Mutations in a nanobody against a bacterial peptidase A2 domain-containing protein

The starting design is a 112-residue nanobody modelled against a bacterial peptidase A2 domain-containing protein. All structures and outcomes here come from computation, and real binding may differ.

Target: MIFQGRYENEGGIFRPYIGVDVLSPANEWVIVDFLIDPRADETFLDFSFIKKFNVNTKGIDVRDDVGGVGGSGVPYFQIDSALKLISPRGTKVFSGKINVFLEPHSSEVPLLGRDVLDNFVVIFDRKQNSILLLDEEEQYKIGF

Starting design: EVQLVESGGGLVQAGGSLRLSCVASGIIPSDDLMAWYRQPPGNERDWVAIINGDKTKYADSVKGRFTVSRDNAKNTLYLQMNSLEPEDTATYYCWDVHLAIWGQGTLVTVSS

Predicted structure:
Amino acid sequence: MIFQGRYENEGGIFRPYIGVDVLSPANEWVIVDFLIDPRADETFLDFSFIKKFNVNTKGIDVRDDVGGVGGSGVPYFQIDSALKLISPRGTKVFSGKINVFLEPHSSEVPLLGRDVLDNFVVIFDRKQNSILLLDEEEQYKIGF
Amino acid sequence: EVQLVESGGGLVQAGGSLRLSCVASGIIPSDDLMAWYRQPPGNERDWVAIINGDKTKYADSVKGRFTVSRDNAKNTLYLQMNSLEPEDTATYYCWDVHLAIWGQGTLVTVSS
Repeated sequence: MIFQGRYENEGGIFRPYIGVDVLSPANEWVIVDFLIDPRADETFLDFSFIKKFNVNTKGIDVRDDVGGVGGSGVPYFQIDSALKLISPRGTKVFSGKINVFLEPHSSEVPLLGRDVLDNFVVIFDRKQNSILLLDEEEQYKIGF
Repeated sequence: EVQLVESGGGLVQAGGSLRLSCVASGIIPSDDLMAWYRQPPGNERDWVAIINGDKTKYADSVKGRFTVSRDNAKNTLYLQMNSLEPEDTATYYCWDVHLAIWGQGTLVTVSS
């Protein structure tokens, strides 16, 4: 299967995004635009999803182990959820813990990290305004 | 509509103590995830202490010196600040995560 993202123009800077379904606490799939970020070790939802999903934070541990030396990173927490990538030929689902930023004044966007991206061959094609995620069923050749 | 109001800021000498209060003007859930943030002069707002039910977490720079607590009967969040240093000089803000609201802030100035 091939999953396709696109570039978006943000103030003259083109950034790669992909729409991915996120499983809400109400067991509904909600489409989320993720910034495709190979520098991020893990996938993150932004802070706004706490209210949007009516996330129950009771008893959840807050983490800060992403960022600086000594553990003083950006606060976040984890929820049980799933990510669904959709193609014309089918879907691929990643179930488990998903990180949510606890950063109330930031304009951070959702990040699709290497925890998901490392499952694909990722082709960034700015000239075609496209990003392709090829799963293990896909074969490709590079021509010169 | 719920509002958060911080108080207890002021001028204090290094090594001193202050207790900040954040009072809610309406009903908030007693177990709500709340936090203290601070904004030093000329810098961005950064987290200081987080409370979620009985669980607490502190930024490394304040750990062992600051204590967050709440009194649900008074709808009040507290920050006890001990062994204050000049680097603790900032405007301190209260935050409620589910209501997505900030207080107006209270200024703390620590003189050497």

Numbering runs sequentially along each chain, without an antibody scheme. The binder's CDR2 lies along the target's T57–D64 loop, while CDR3 meets a helix bearing target F47 and I50. Binder L33 rests against target L102, and framework residues Y37, R45 and W102 meet the target's L102–H105 stretch. Each variant is made from, and compared with, the best design so far.

1. Judge the I50R variant: does predicted binding drop? Result: Yes, sharply. The binder's I50, in CDR2, lies against target V62 and P75, but with arginine the model finds no reliable placement. A long, charged side chain probably suits this nonpolar patch poorly.

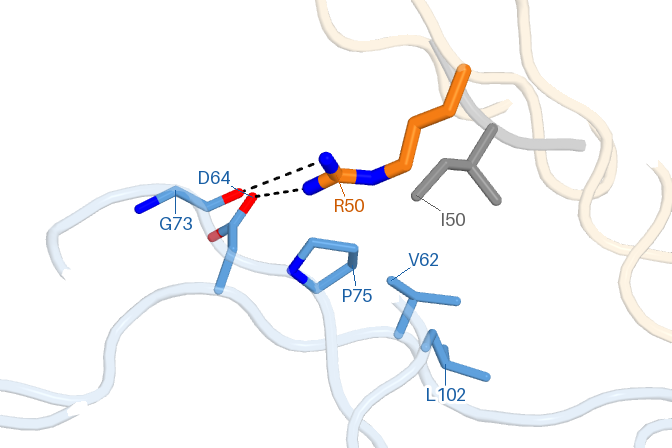
Binder mutation I50R near target V62, P75 and L102, with the old side chain gray, the new one orange and target residues blue. Only one of the repeated predictions is pictured each time, with dashes for its possible hydrogen bonds; some don't hold up in repeat predictions, and the text doesn't count them.

2. How is predicted binding affected by L33S? Result: Very negatively. Leucine at this CDR1 position touches target L102, and the serine variant cannot be docked with confidence. Small, polar serine likely leaves that hydrophobic surface uncovered.

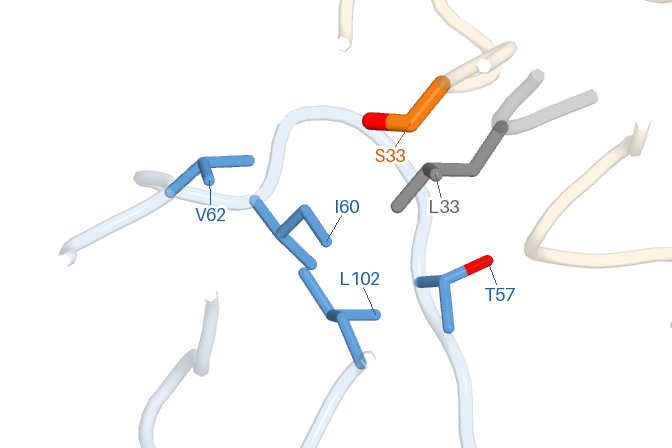
L33S beside target T57, I60, V62 and L102.

3. Say whether L33Q is expected to hurt or help binding. Result: It hurts badly. Again no dependable complex emerges. Glutamine is closer to leucine in size but ends in a polar amide, suggesting that the spot beside target L102 needs nonpolar character as well as bulk.

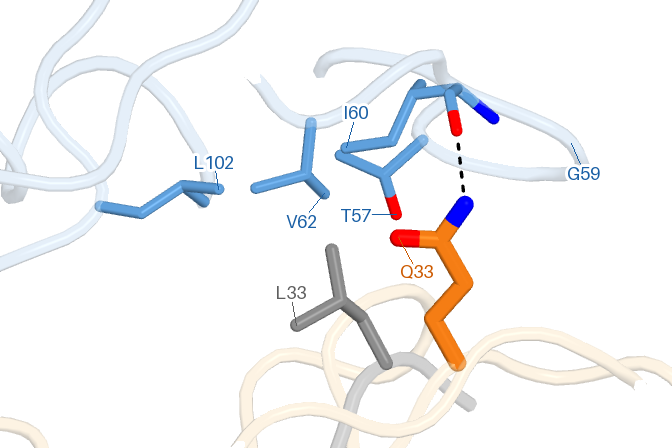
L33Q beside target T57, V62 and L102.

4. Judge the N52Q variant: does modelled binding drop? Result: Yes, it drops. CDR2's N52 hydrogen-bonds to the backbone of target T57 and I60. Glutamine keeps only the T57 bond and leans on target G59, while binder L33 loses target L102 and binder R45 loses its bond to target H105. The extra methylene seems to overshoot a closely spaced pair of partners.

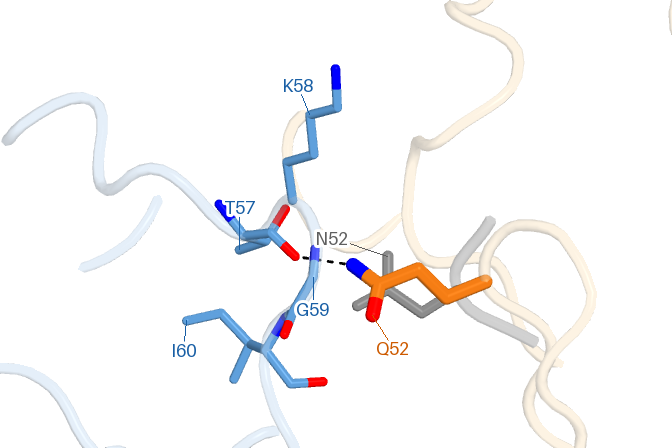
N52Q with target T57, G59 and I60.

5. How is predicted binding affected by D31S with L33F? Result: Positively, and this becomes the best design so far. In CDR1, S31 gives up the aspartate's contact with target K58. F33 keeps target L102 and adds T57, V62 and F77. The ring plausibly fills this largely hydrophobic pocket better, though neither mutation is tested alone.

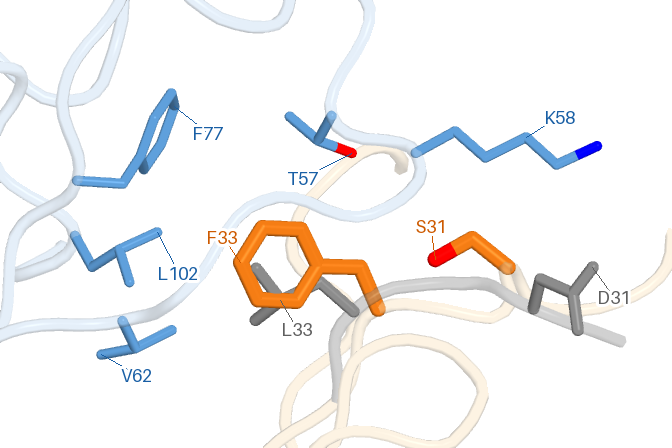
D31S and L33F with target T57, K58, V62, F77 and L102.

6. Say whether H98E hurts or helps computed binding. Result: It hurts. CDR3's H98 both hydrogen-bonds to target T57 and rests against it, whereas glutamate keeps only the bond. Binder V97 also loses target I50, and binder Y37 loses a bond to target E103. The histidine ring may supply a fit that a flexible carboxylate cannot.

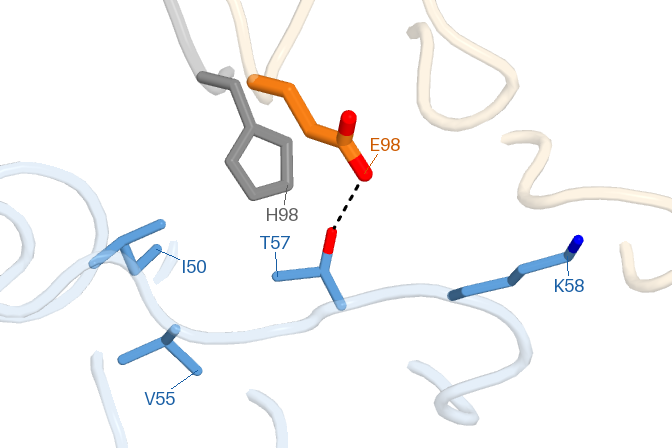
H98E near target I50, V55 and T57.

7. Judge the F33R variant: does predicted binding drop? Result: Yes, steeply. The ring lying among target T57, V62, F77 and L102 is gone, and the binder's position becomes uncertain. Burying a charge in that pocket is probably costly.

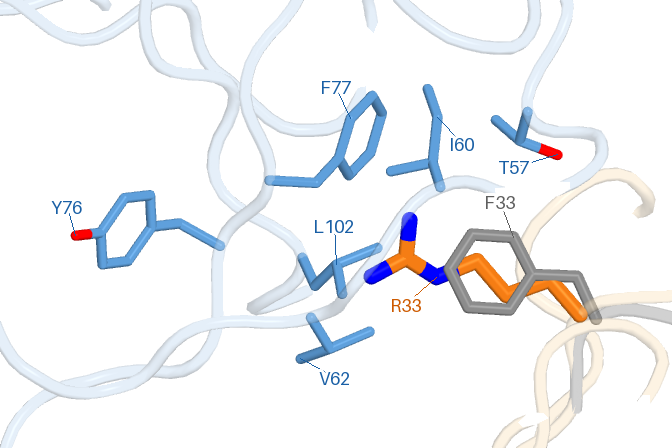
F33R laid onto the earlier design's pose, with target T57, V62, F77 and L102.

8. How is modelled binding affected by I50Y with K55R? Result: Very negatively. In CDR2, Y50 keeps target V62 but trades P75 for a hydrogen bond to D64. R55 retains the salt bridge to target D61 but loses lysine's bond to the G59 backbone. The binder shifts, and its F33 leaves target T57. Either larger side chain could be responsible.

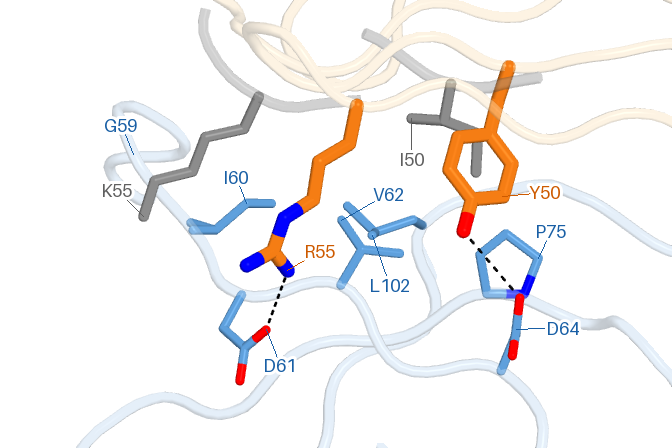
I50Y and K55R with target G59, D61, V62, D64 and P75.

9. Say whether W95L is predicted to hurt or help binding. Result: It helps, and joins D31S and L33F in the best design so far. At the base of CDR3, tryptophan touches target F47 and P104, while leucine touches only F47. Binder Y37 also loses its bond to target E103. These losses do not explain the gain; perhaps the smaller side chain fits more easily.

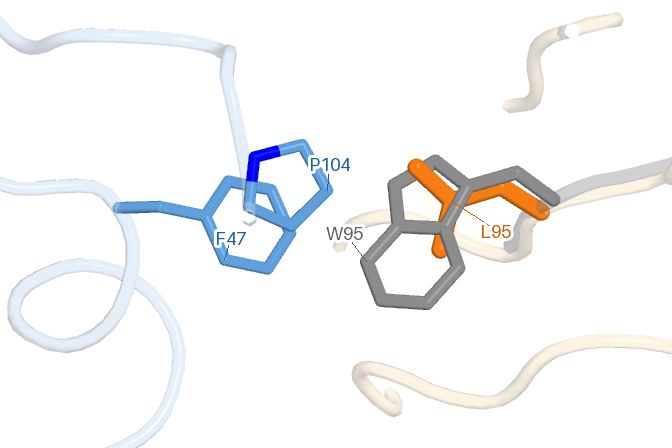
W95L with target F47 and P104.

10. Judge the F33W and K55W variant: does computed binding drop? Result: Yes, heavily. The model no longer settles on a bound arrangement. Tryptophan may be too large for F33's pocket, and at binder position 55 it cannot form a salt bridge to target D61. The two effects cannot be separated.

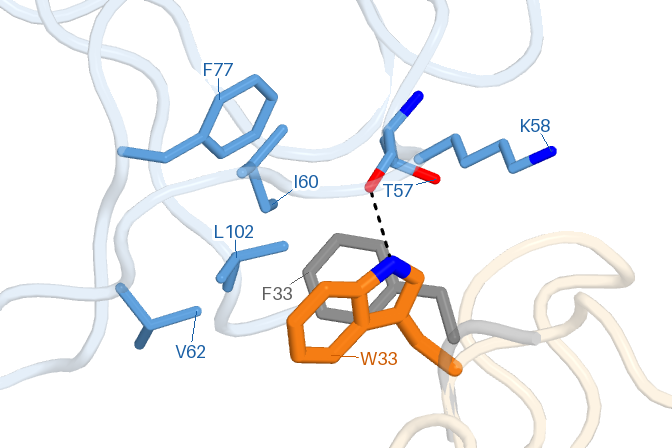
F33W with target T57, V62, F77 and L102.

11. How is predicted binding affected by K55N? Result: Negatively. Asparagine hydrogen-bonds to target D61, but lysine's salt bridge and its bond to the target G59 backbone disappear. In CDR3, V97 loses target I50 and L102, and H98 swaps its bond to target T57 for N54 and V55. Lysine's reach and charge likely help anchor the binder.

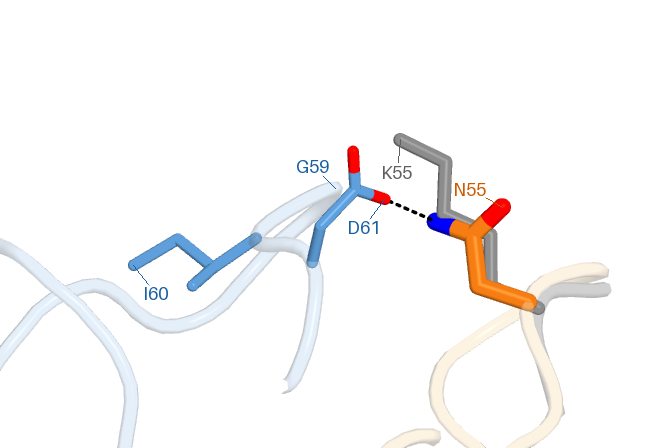
K55N with target G59, I60 and D61.

12. Say whether L99F hurts or helps modelled binding. Result: It hurts. CDR3's L99 makes a backbone hydrogen bond to target K51, which F99 only grazes. Binder V97 again loses target I50 and L102. Since phenylalanine has the same backbone groups, the ring presumably acts by repositioning the loop.

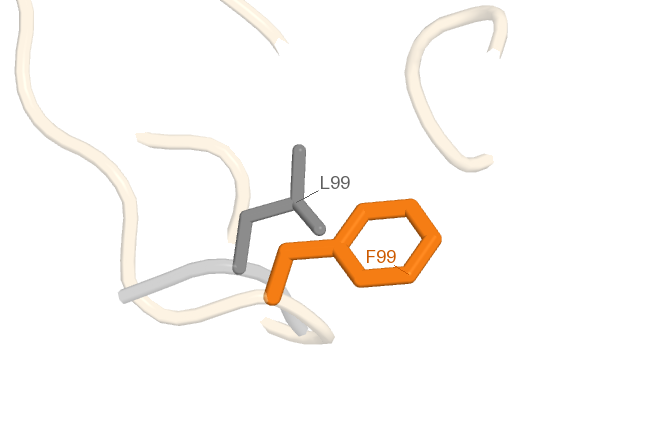
L99F, with no target residue close enough to be drawn.

13. Judge the V97F and A100Y variant: does predicted binding drop? Result: No, it holds about steady, and the pair is not kept. In CDR3, F97 touches target F47, I50 and L102, as valine does. Y100 adds target F47 and S48 to alanine's K51 contact, but binder L99 loses its bond to K51. Gains and losses may cancel.

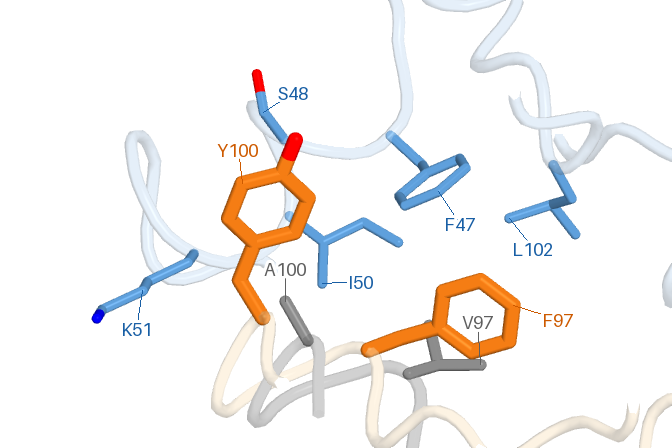
V97F and A100Y with target F47, S48, I50, K51 and L102.

14. How is computed binding affected by V97P? Result: Very negatively. Proline keeps target F47 but loses I50 and L102, and binder F33 parts from target F77. Although nonpolar, proline restricts the backbone and lacks an amide hydrogen, so it may distort CDR3.

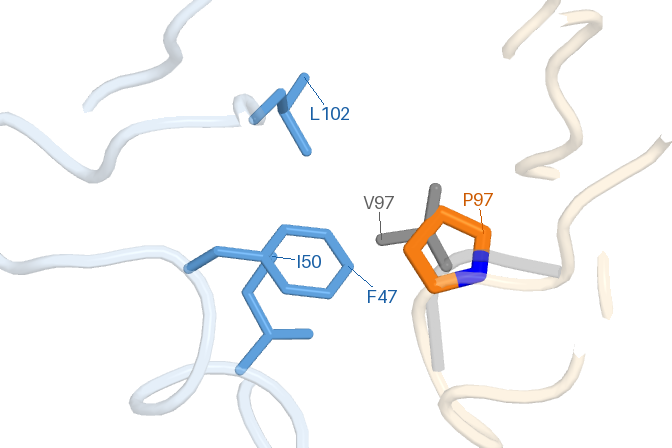
V97P with target F47, I50 and L102.

15. Say whether Y58I is expected to hurt or help binding. Result: Neither, and tyrosine stays. This CDR2 residue only brushes target D64, and isoleucine makes no consistent contact. The position appears peripheral.

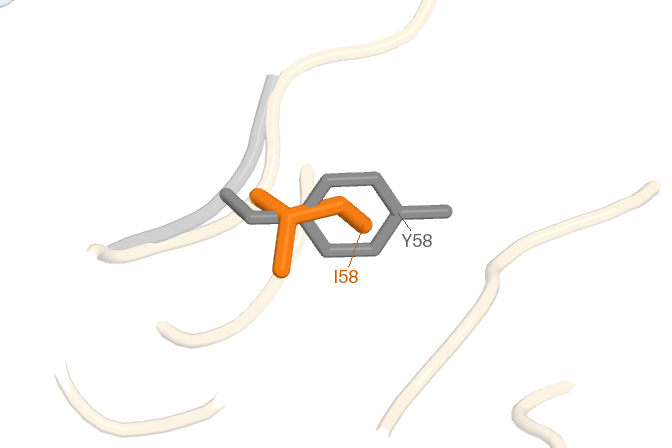
Y58I, with no target residue close enough to be drawn.

16. Judge the F33G and N52F variant: does predicted binding drop? Result: Yes, greatly. G33 hardly reaches target T57. F52 covers target T57, I60, V62 and L102, partly replacing the missing ring, but asparagine's backbone bonds vanish, as does binder K55's salt bridge to target D61. Nonpolar contact from a new position apparently cannot make up for the combined losses.

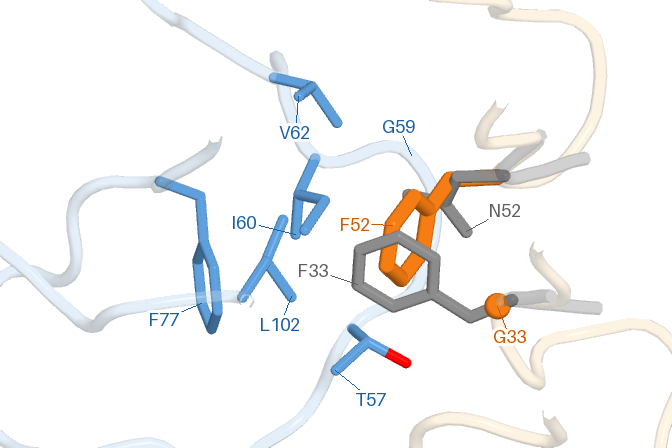
F33G and N52F with target T57, I60, V62, F77 and L102.

The best design overall carries D31S, L33F and W95L. It is predicted to bind far better than the starting design, with a confidently modelled interface.

Final design: EVQLVESGGGLVQAGGSLRLSCVASGIIPSSDFMAWYRQPPGNERDWVAIINGDKTKYADSVKGRFTVSRDNAKNTLYLQMNSLEPEDTATYYCLDVHLAIWGQGTLVTVSS

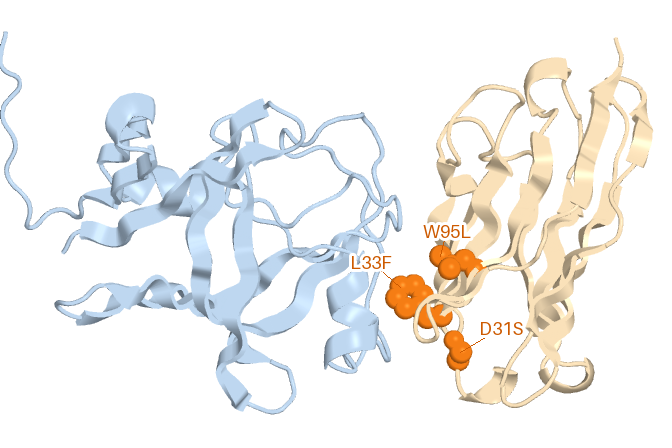
The final complex, with the target pale blue, the binder pale orange and side chains that differ from the start as orange spheres.

For this target, the predictions favor a hydrophobic center with well-spaced polar partners around it. In the binder, that means phenylalanine at 33 against target V62, F77 and L102, isoleucine at 50 against target V62 and P75, and leucine at 95 beside target F47. Binder position 97 suits a nonpolar side chain that reaches target F47, I50 and L102.

Around this center, they favor binder N52 for the target's loop backbone, K55 for target D61, H98 for target T57, and L99 with its backbone bond to target K51. Binder K57's salt bridge to target D64 and the framework contacts of Y37, R45, W47 and W102 persist, though these residues are never mutated.

The predictions argue against small or polar residues at binder position 33, arginine at 33 or 50, glutamine at 52, loss of the charge at 55, and proline at 97. Extra contacts alone do not ensure better predicted binding.